Designing a minibinder against a Sphingobacterium c-type cytochrome

The binder covered a surface formed by two stretches of a c-type cytochrome from Sphingobacterium, each part helix and part loop. This patch mixed positively charged side chains and serines with exposed backbone and a few greasy residues. Nothing here was measured, and every structure and outcome came from computational prediction.

The target sequence: MTVLNVSYTNFSKALFETKCSSCHATGRSASGRWTFSGYISVKDNIAKINNAVLVTKSMPLGSSLSAKEIELLDAWIKRNSPEN

The starting binder, a helical protein of 93 residues: SRMFEIMAGVSKYLLRNNEKPSDSILEMIFETFKELVRHGDLNDPKGLELFMDLQYILLEEASPEKLREVAEELKKKPSLAGYAQSIENKLAN

At each step, a script made one or more swaps in the running best, which at first was the starting binder.

The first step combined Tyr56His, Leu59Lys and Glu60Tyr. The binder's Tyr56 had nestled among the target's His24, Ala30, Arg33 and Met59, while Leu59 touched Ser58 and Glu60 formed a salt bridge with Arg33. The trio was predicted to be very harmful. The variant could not be placed reliably, and no single swap could be blamed.

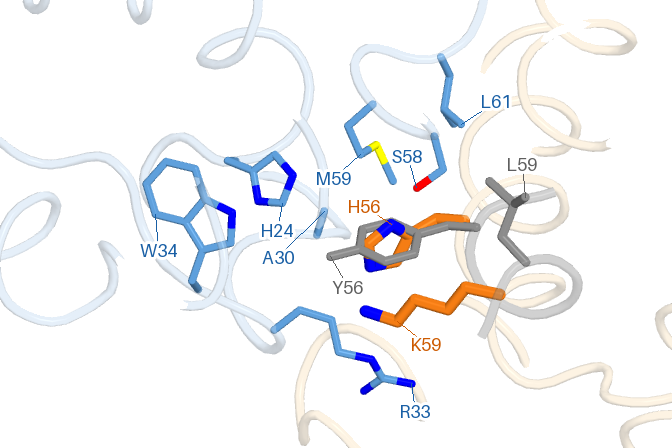
Tyr56His and Leu59Lys overlaid on the earlier pose near target His24, Arg33 and Ser58, with old side chains gray, new ones orange and target residues blue. The close-ups each come from a single predicted structure, whose polar contacts are dashed; a bond that most other predictions lack is treated as absent in the text.

Next came Ser86Ala and Asn89Trp. Ser86 had hydrogen-bonded to the target's backbone at Pro60 and Gly62, and Asn89 to its backbone at Lys57. Predicted binding diminished sharply. No dependable pose emerged, perhaps because neither replacement could reproduce those bonds.

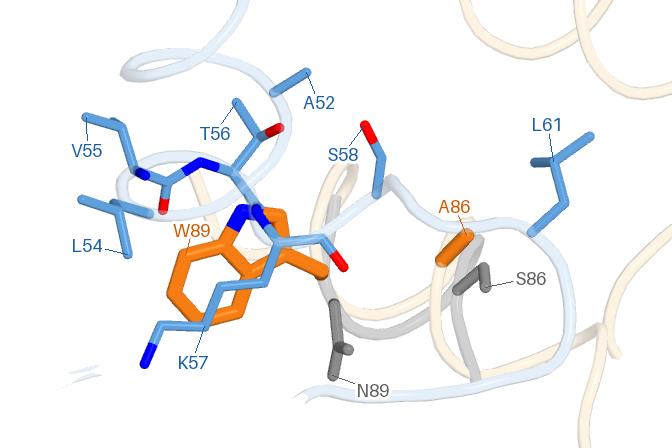
Ser86Ala and Asn89Trp overlaid on the earlier pose near target Lys57, Ser58 and Leu61.

Leu14Ala, Tyr56Trp and Asn89Asp followed. Leu14 had bonded through its backbone to the target's Arg33, Tyr56 lay against that same arginine, and Asn89 held Lys57. This set was predicted to be severely harmful. Its placement was uncertain, and the swaps' effects could not be separated.

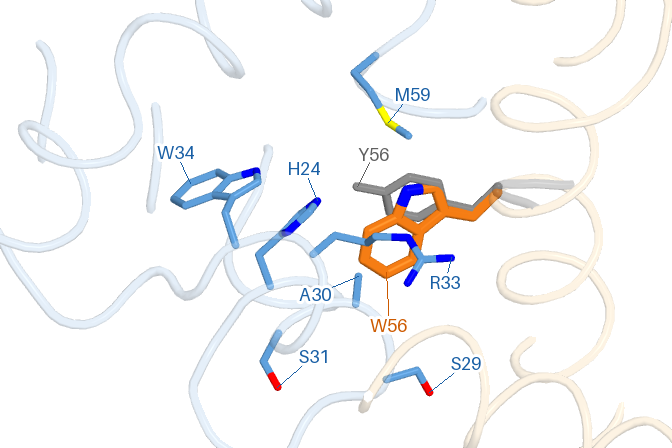
Tyr56Trp overlaid on the earlier pose near target His24, Arg33 and Met59.

Met52Phe replaced a side chain resting on the target's Leu61. It was predicted to diminish binding. The pose became unreliable, possibly because a rigid ring fitted less easily than a flexible chain.

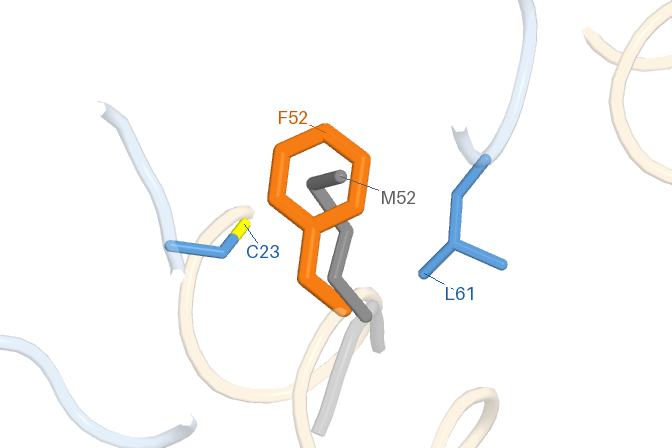
Met52Phe with target Cys23 and Leu61.

Tyr56Phe removed only the hydroxyl from the ring beside the target's His24 and Met59. The predicted harm was large. No trustworthy pose remained, which suggested that the hydroxyl mattered, although the contacts showed no hydrogen-bond partner for it.

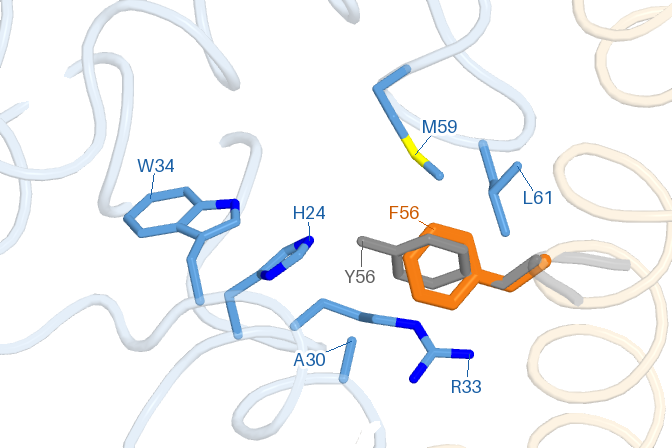
Tyr56Phe with target His24, Ala30, Arg33 and Met59.

The next step made Arg16Gln, Glu19Leu and Met52Lys. Arg16 had touched the target's Ser29 and bonded to the Gly27 backbone, Glu19 had bonded through its backbone to Arg33, and Met52 leaned on Leu61. Together the swaps were predicted to boost binding, and all three entered the running best. Gln16 stayed against Ser29 without the Gly27 bond, Leu19 kept the backbone bond, and Lys52 still met Leu61, presumably with its flexible carbon stem. These contacts did not explain the gain.

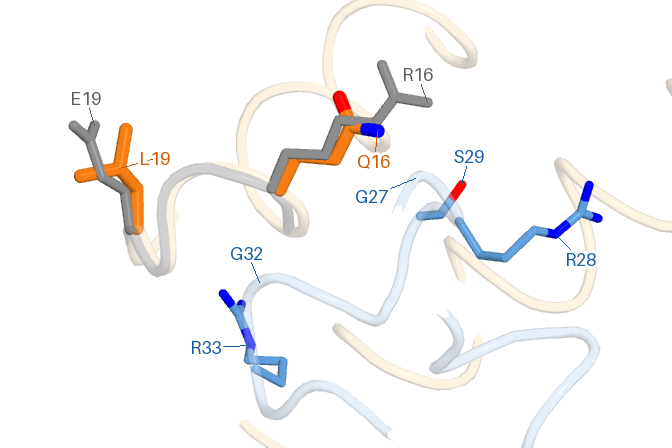
Arg16Gln and Glu19Leu with target Gly27, Ser29 and Arg33.

Asp53Ala took away a side chain that hydrogen-bonded to the target's Ser29. It was predicted to be very harmful. The model could not settle on a pose, suggesting that this bond was an anchor.

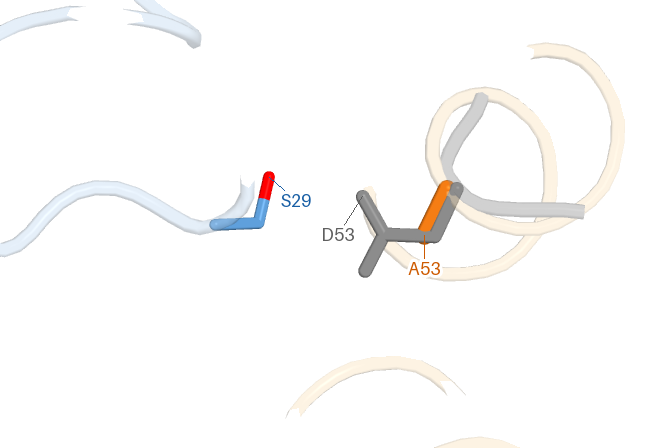
Asp53Ala with target Ser29.

Glu60Gln neutralized the salt-bridge partner of the target's Arg33. Binding was predicted to diminish. Glutamine still touched the arginine and hydrogen-bonded to it, so the cost probably came from the missing charge.

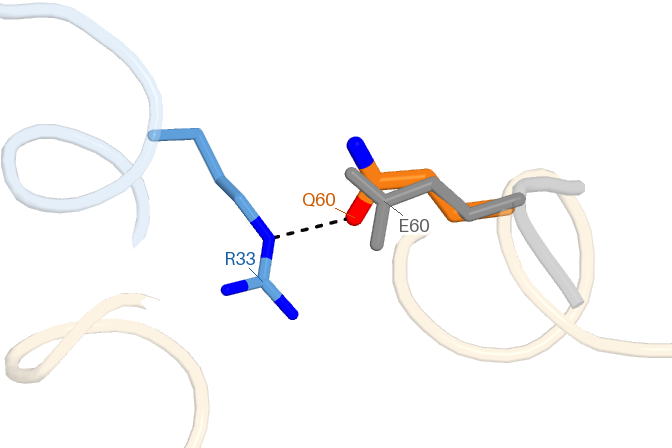
Glu60Gln with target Arg33.

Leu59Tyr enlarged the residue lying against the target's Ser58. The prediction was a steep drop in binding. With no credible pose to inspect, one guess was that this spot suited a compact hydrophobic group better than a longer side chain with a polar tip.

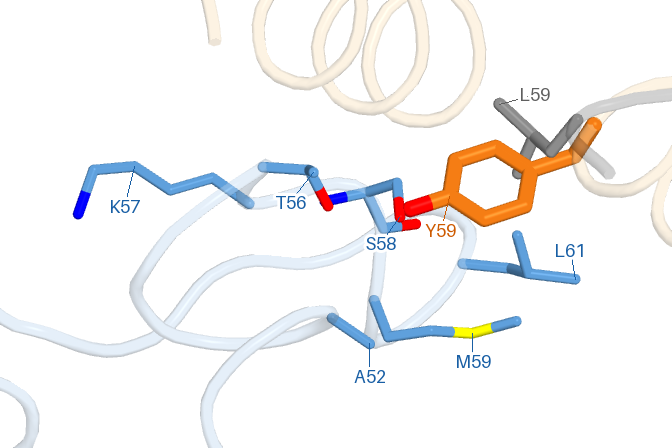
Leu59Tyr overlaid on the earlier pose near target Lys57, Ser58 and Met59.

Leu15Tyr and Gln16Met came together. Both old residues had touched the target's Ser29, and Leu15 also met Arg33. The pair was predicted to be highly harmful. The binder's position became doubtful, perhaps through crowding near Ser29, though neither swap was tried alone.

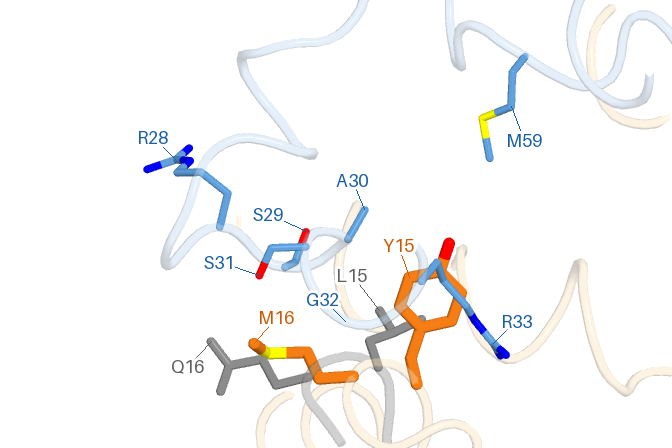
Leu15Tyr and Gln16Met with target Ser29 and Arg33.

Ser86Asn altered a residue that, in the running best, touched the target's Ser58 and bonded to the Pro60 backbone. It was predicted to boost binding greatly and was carried forward. Asn86 kept those contacts, touched Leu61 and added backbone bonds at Gly62 and Ser63, while the binder's Lys90 reached Thr56. An amide both donates and accepts hydrogen bonds, and its longer reach probably suited this exposed loop.

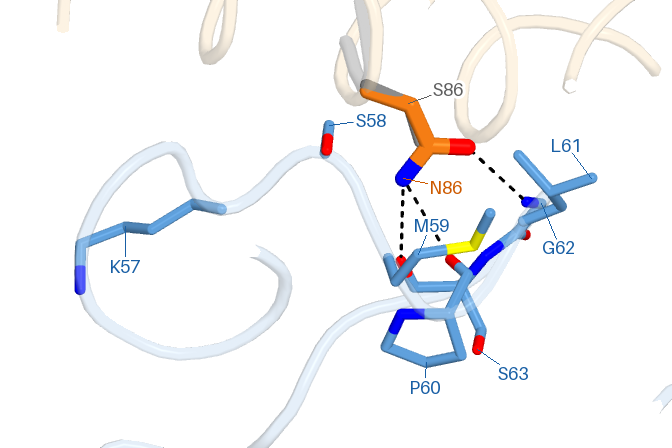
Ser86Asn with target Pro60, Leu61, Gly62 and Ser63.

Glu27Gln and Phe33Glu changed two residues in the binder's second helix, neither in lasting contact with the target. They were predicted to be harmless but no real help, and were not kept. The new side chains stayed off the interface too, which likely explained the lack of effect.

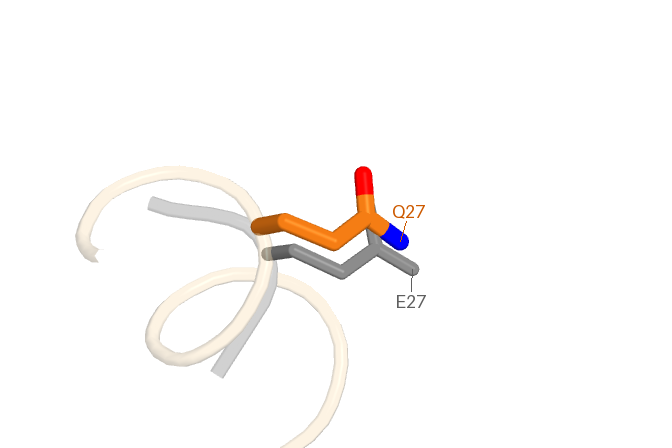
Glu27Gln, with no target residue near enough to draw.

Then came Asn18His and Tyr83Gln. Asn18 had hydrogen-bonded to the target's Arg33, and Tyr83 had covered Leu61 and Gly62. Predicted binding fell heavily. The pose was unresolved, and disturbing either stretch of the target could have been responsible.

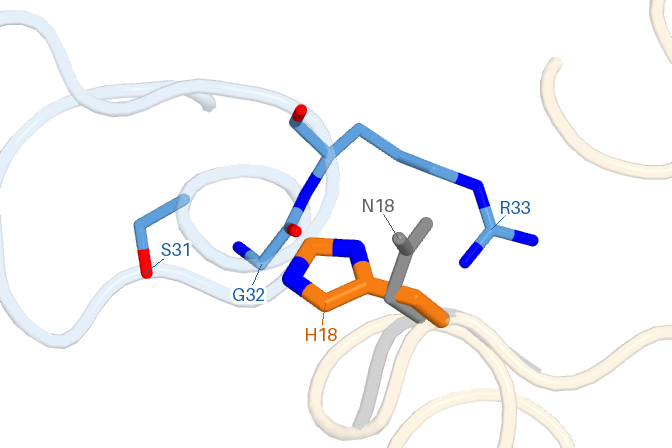
Asn18His overlaid on the earlier pose near target Gly32 and Arg33.

Gln16Gly and Glu60Tyr replaced a neighbor of the target's Ser29 and the salt-bridge partner of Arg33. This combination was predicted to be very harmful. Gly16 only grazed Ser29 and Gly32, and Tyr60 brushed the target's Ala52 and Met59. The binder's Asn18 gained contact with Arg33 and Lys90 with Ser58, but Leu14 lost its bond to Arg33 and Glu49 its bond to Ser29. The lost salt bridge probably contributed, and glycine may have loosened the first helix.

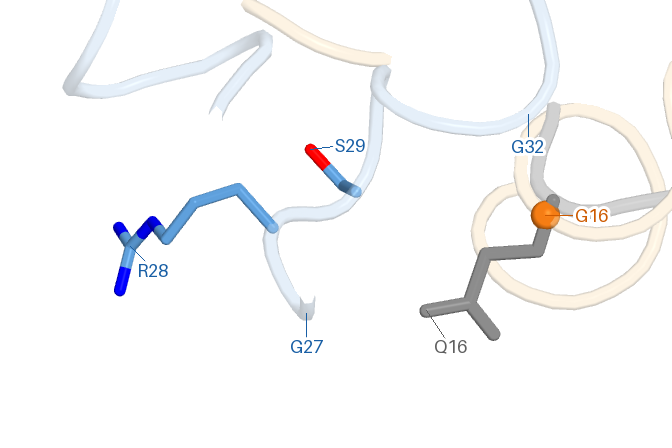
Gln16Gly with target Gly27, Ser29 and Gly32.

Lys20Glu and Asn43Asp changed binder loop residues that had no consistent contact with the target. The pair was predicted to be helpful and joined the running best. Neither new residue engaged the target, but Gln16 now bonded to the Gly27 backbone and Tyr56 reached Leu61. Extra negative charge may have complemented the target's Arg28, Arg33 and Lys57 from a distance.

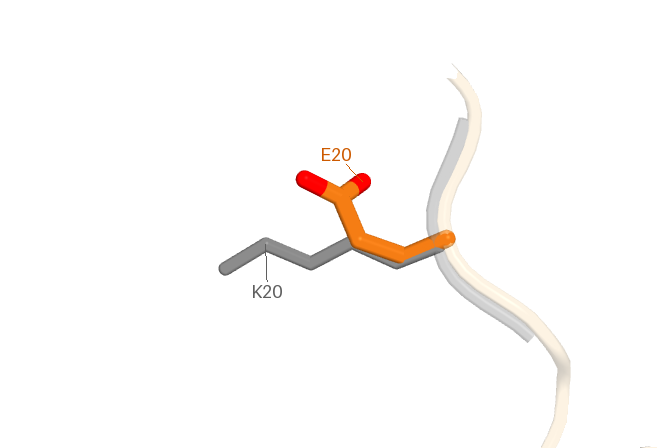
Lys20Glu, with no target residue near enough to draw.

Asn89Tyr put a ring where an amide had bonded to the backbone of the target's Lys57. It was predicted to diminish binding substantially. Tyr89 still touched Lys57 but lost the bond, and a new backbone bond between the binder's Lys90 and the target's Thr56 did not compensate. The position seemed to need a small, neutral hydrogen-bond donor.

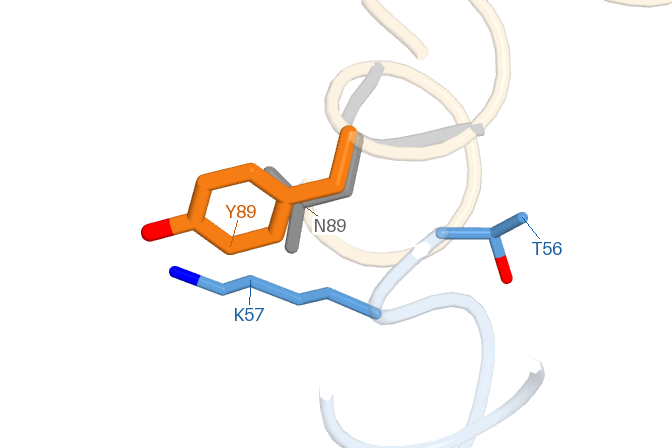
Asn89Tyr with target Thr56 and Lys57.

Asn86Ser restored the original residue where asparagine had bonded along the target's Pro60, Gly62 and Ser63. The reversal was predicted to be harmful. Serine held Pro60 and Gly62 but missed Ser63 and Leu61, while the binder's Tyr56 left Leu61 and Lys90 left Thr56. Asparagine's reach again looked like the advantage.

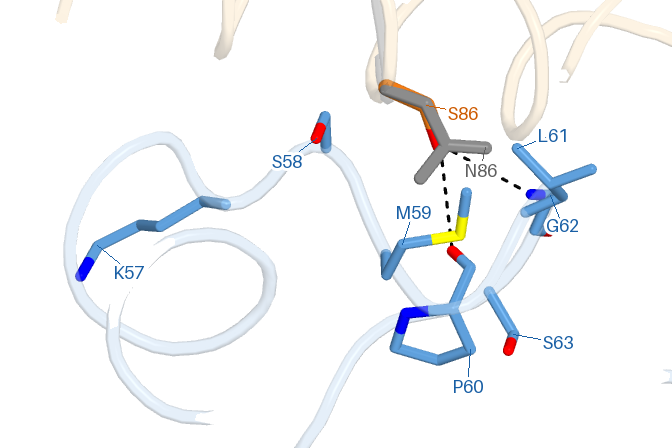
Asn86Ser with target Pro60, Leu61, Gly62 and Ser63.

Asn18Glu gave a negative charge to a residue that hydrogen-bonded to the target's Arg33. A large loss of binding was predicted. Glu18 only skimmed Gly32 and Arg33, and the binder's Tyr56 lost touch with Leu61. Asparagine's size and bonding geometry apparently mattered more here than opposite charge.

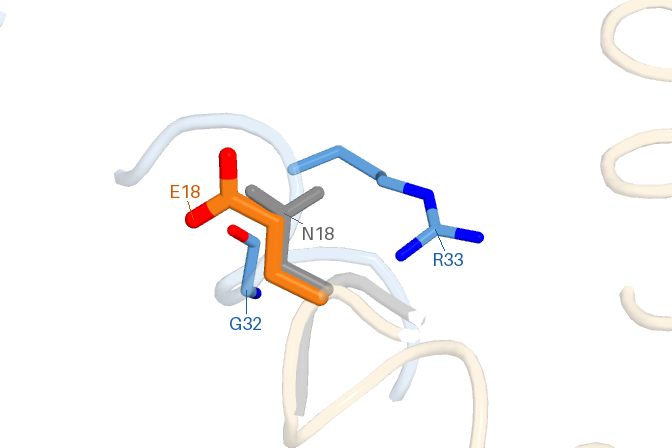
Asn18Glu with target Gly32 and Arg33.

The overall best design carried Arg16Gln, Glu19Leu, Lys20Glu, Asn43Asp, Met52Lys and Ser86Asn. It was predicted to bind far better than the start, and its interface was modelled with confidence.

Its sequence: SRMFEIMAGVSKYLLQNNLEPSDSILEMIFETFKELVRHGDLDDPKGLELFKDLQYILLEEASPEKLREVAEELKKKPSLAGYAQNIENKLAN

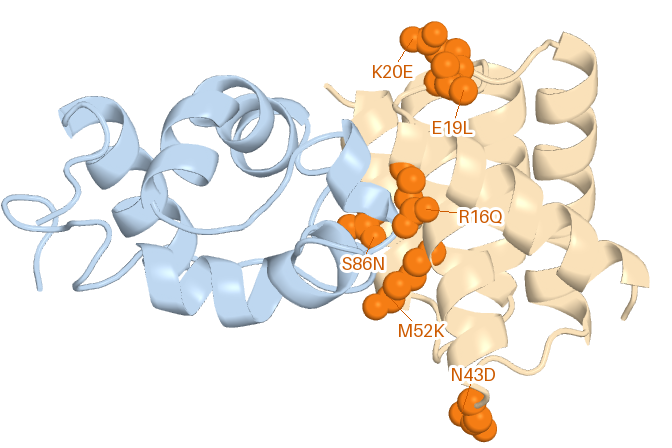
The final complex, with the target pale blue, the binder pale orange and side chains that differ from the start as orange spheres.

For this target, the predictions favored well-placed polar groups around a snug hydrophobic contact. At the target's Arg33, they favored a negative charge at binder position 60 and asparagine at 18, backed by backbone bonds from 14 and 19. Ser29 was best served by aspartate at 53, with Glu49, Leu15 and Gln16 alongside. Along the target's backbone from Lys57 to Ser63, small neutral amides were preferred, with asparagine at both 86 and 89.

Between those anchors, the predictions favored tyrosine with its hydroxyl at binder position 56, leucine at 59 and a flexible chain at 52, which joined Gln55 and Tyr83 around the target's Leu61. Negative charge in the binder's loops looked useful, though it was tested only as a pair of swaps. They argued against new aromatic rings at 52, 59 and 89, against removing the charged groups at 53 and 60, and against assuming that any acid placed near an arginine would help.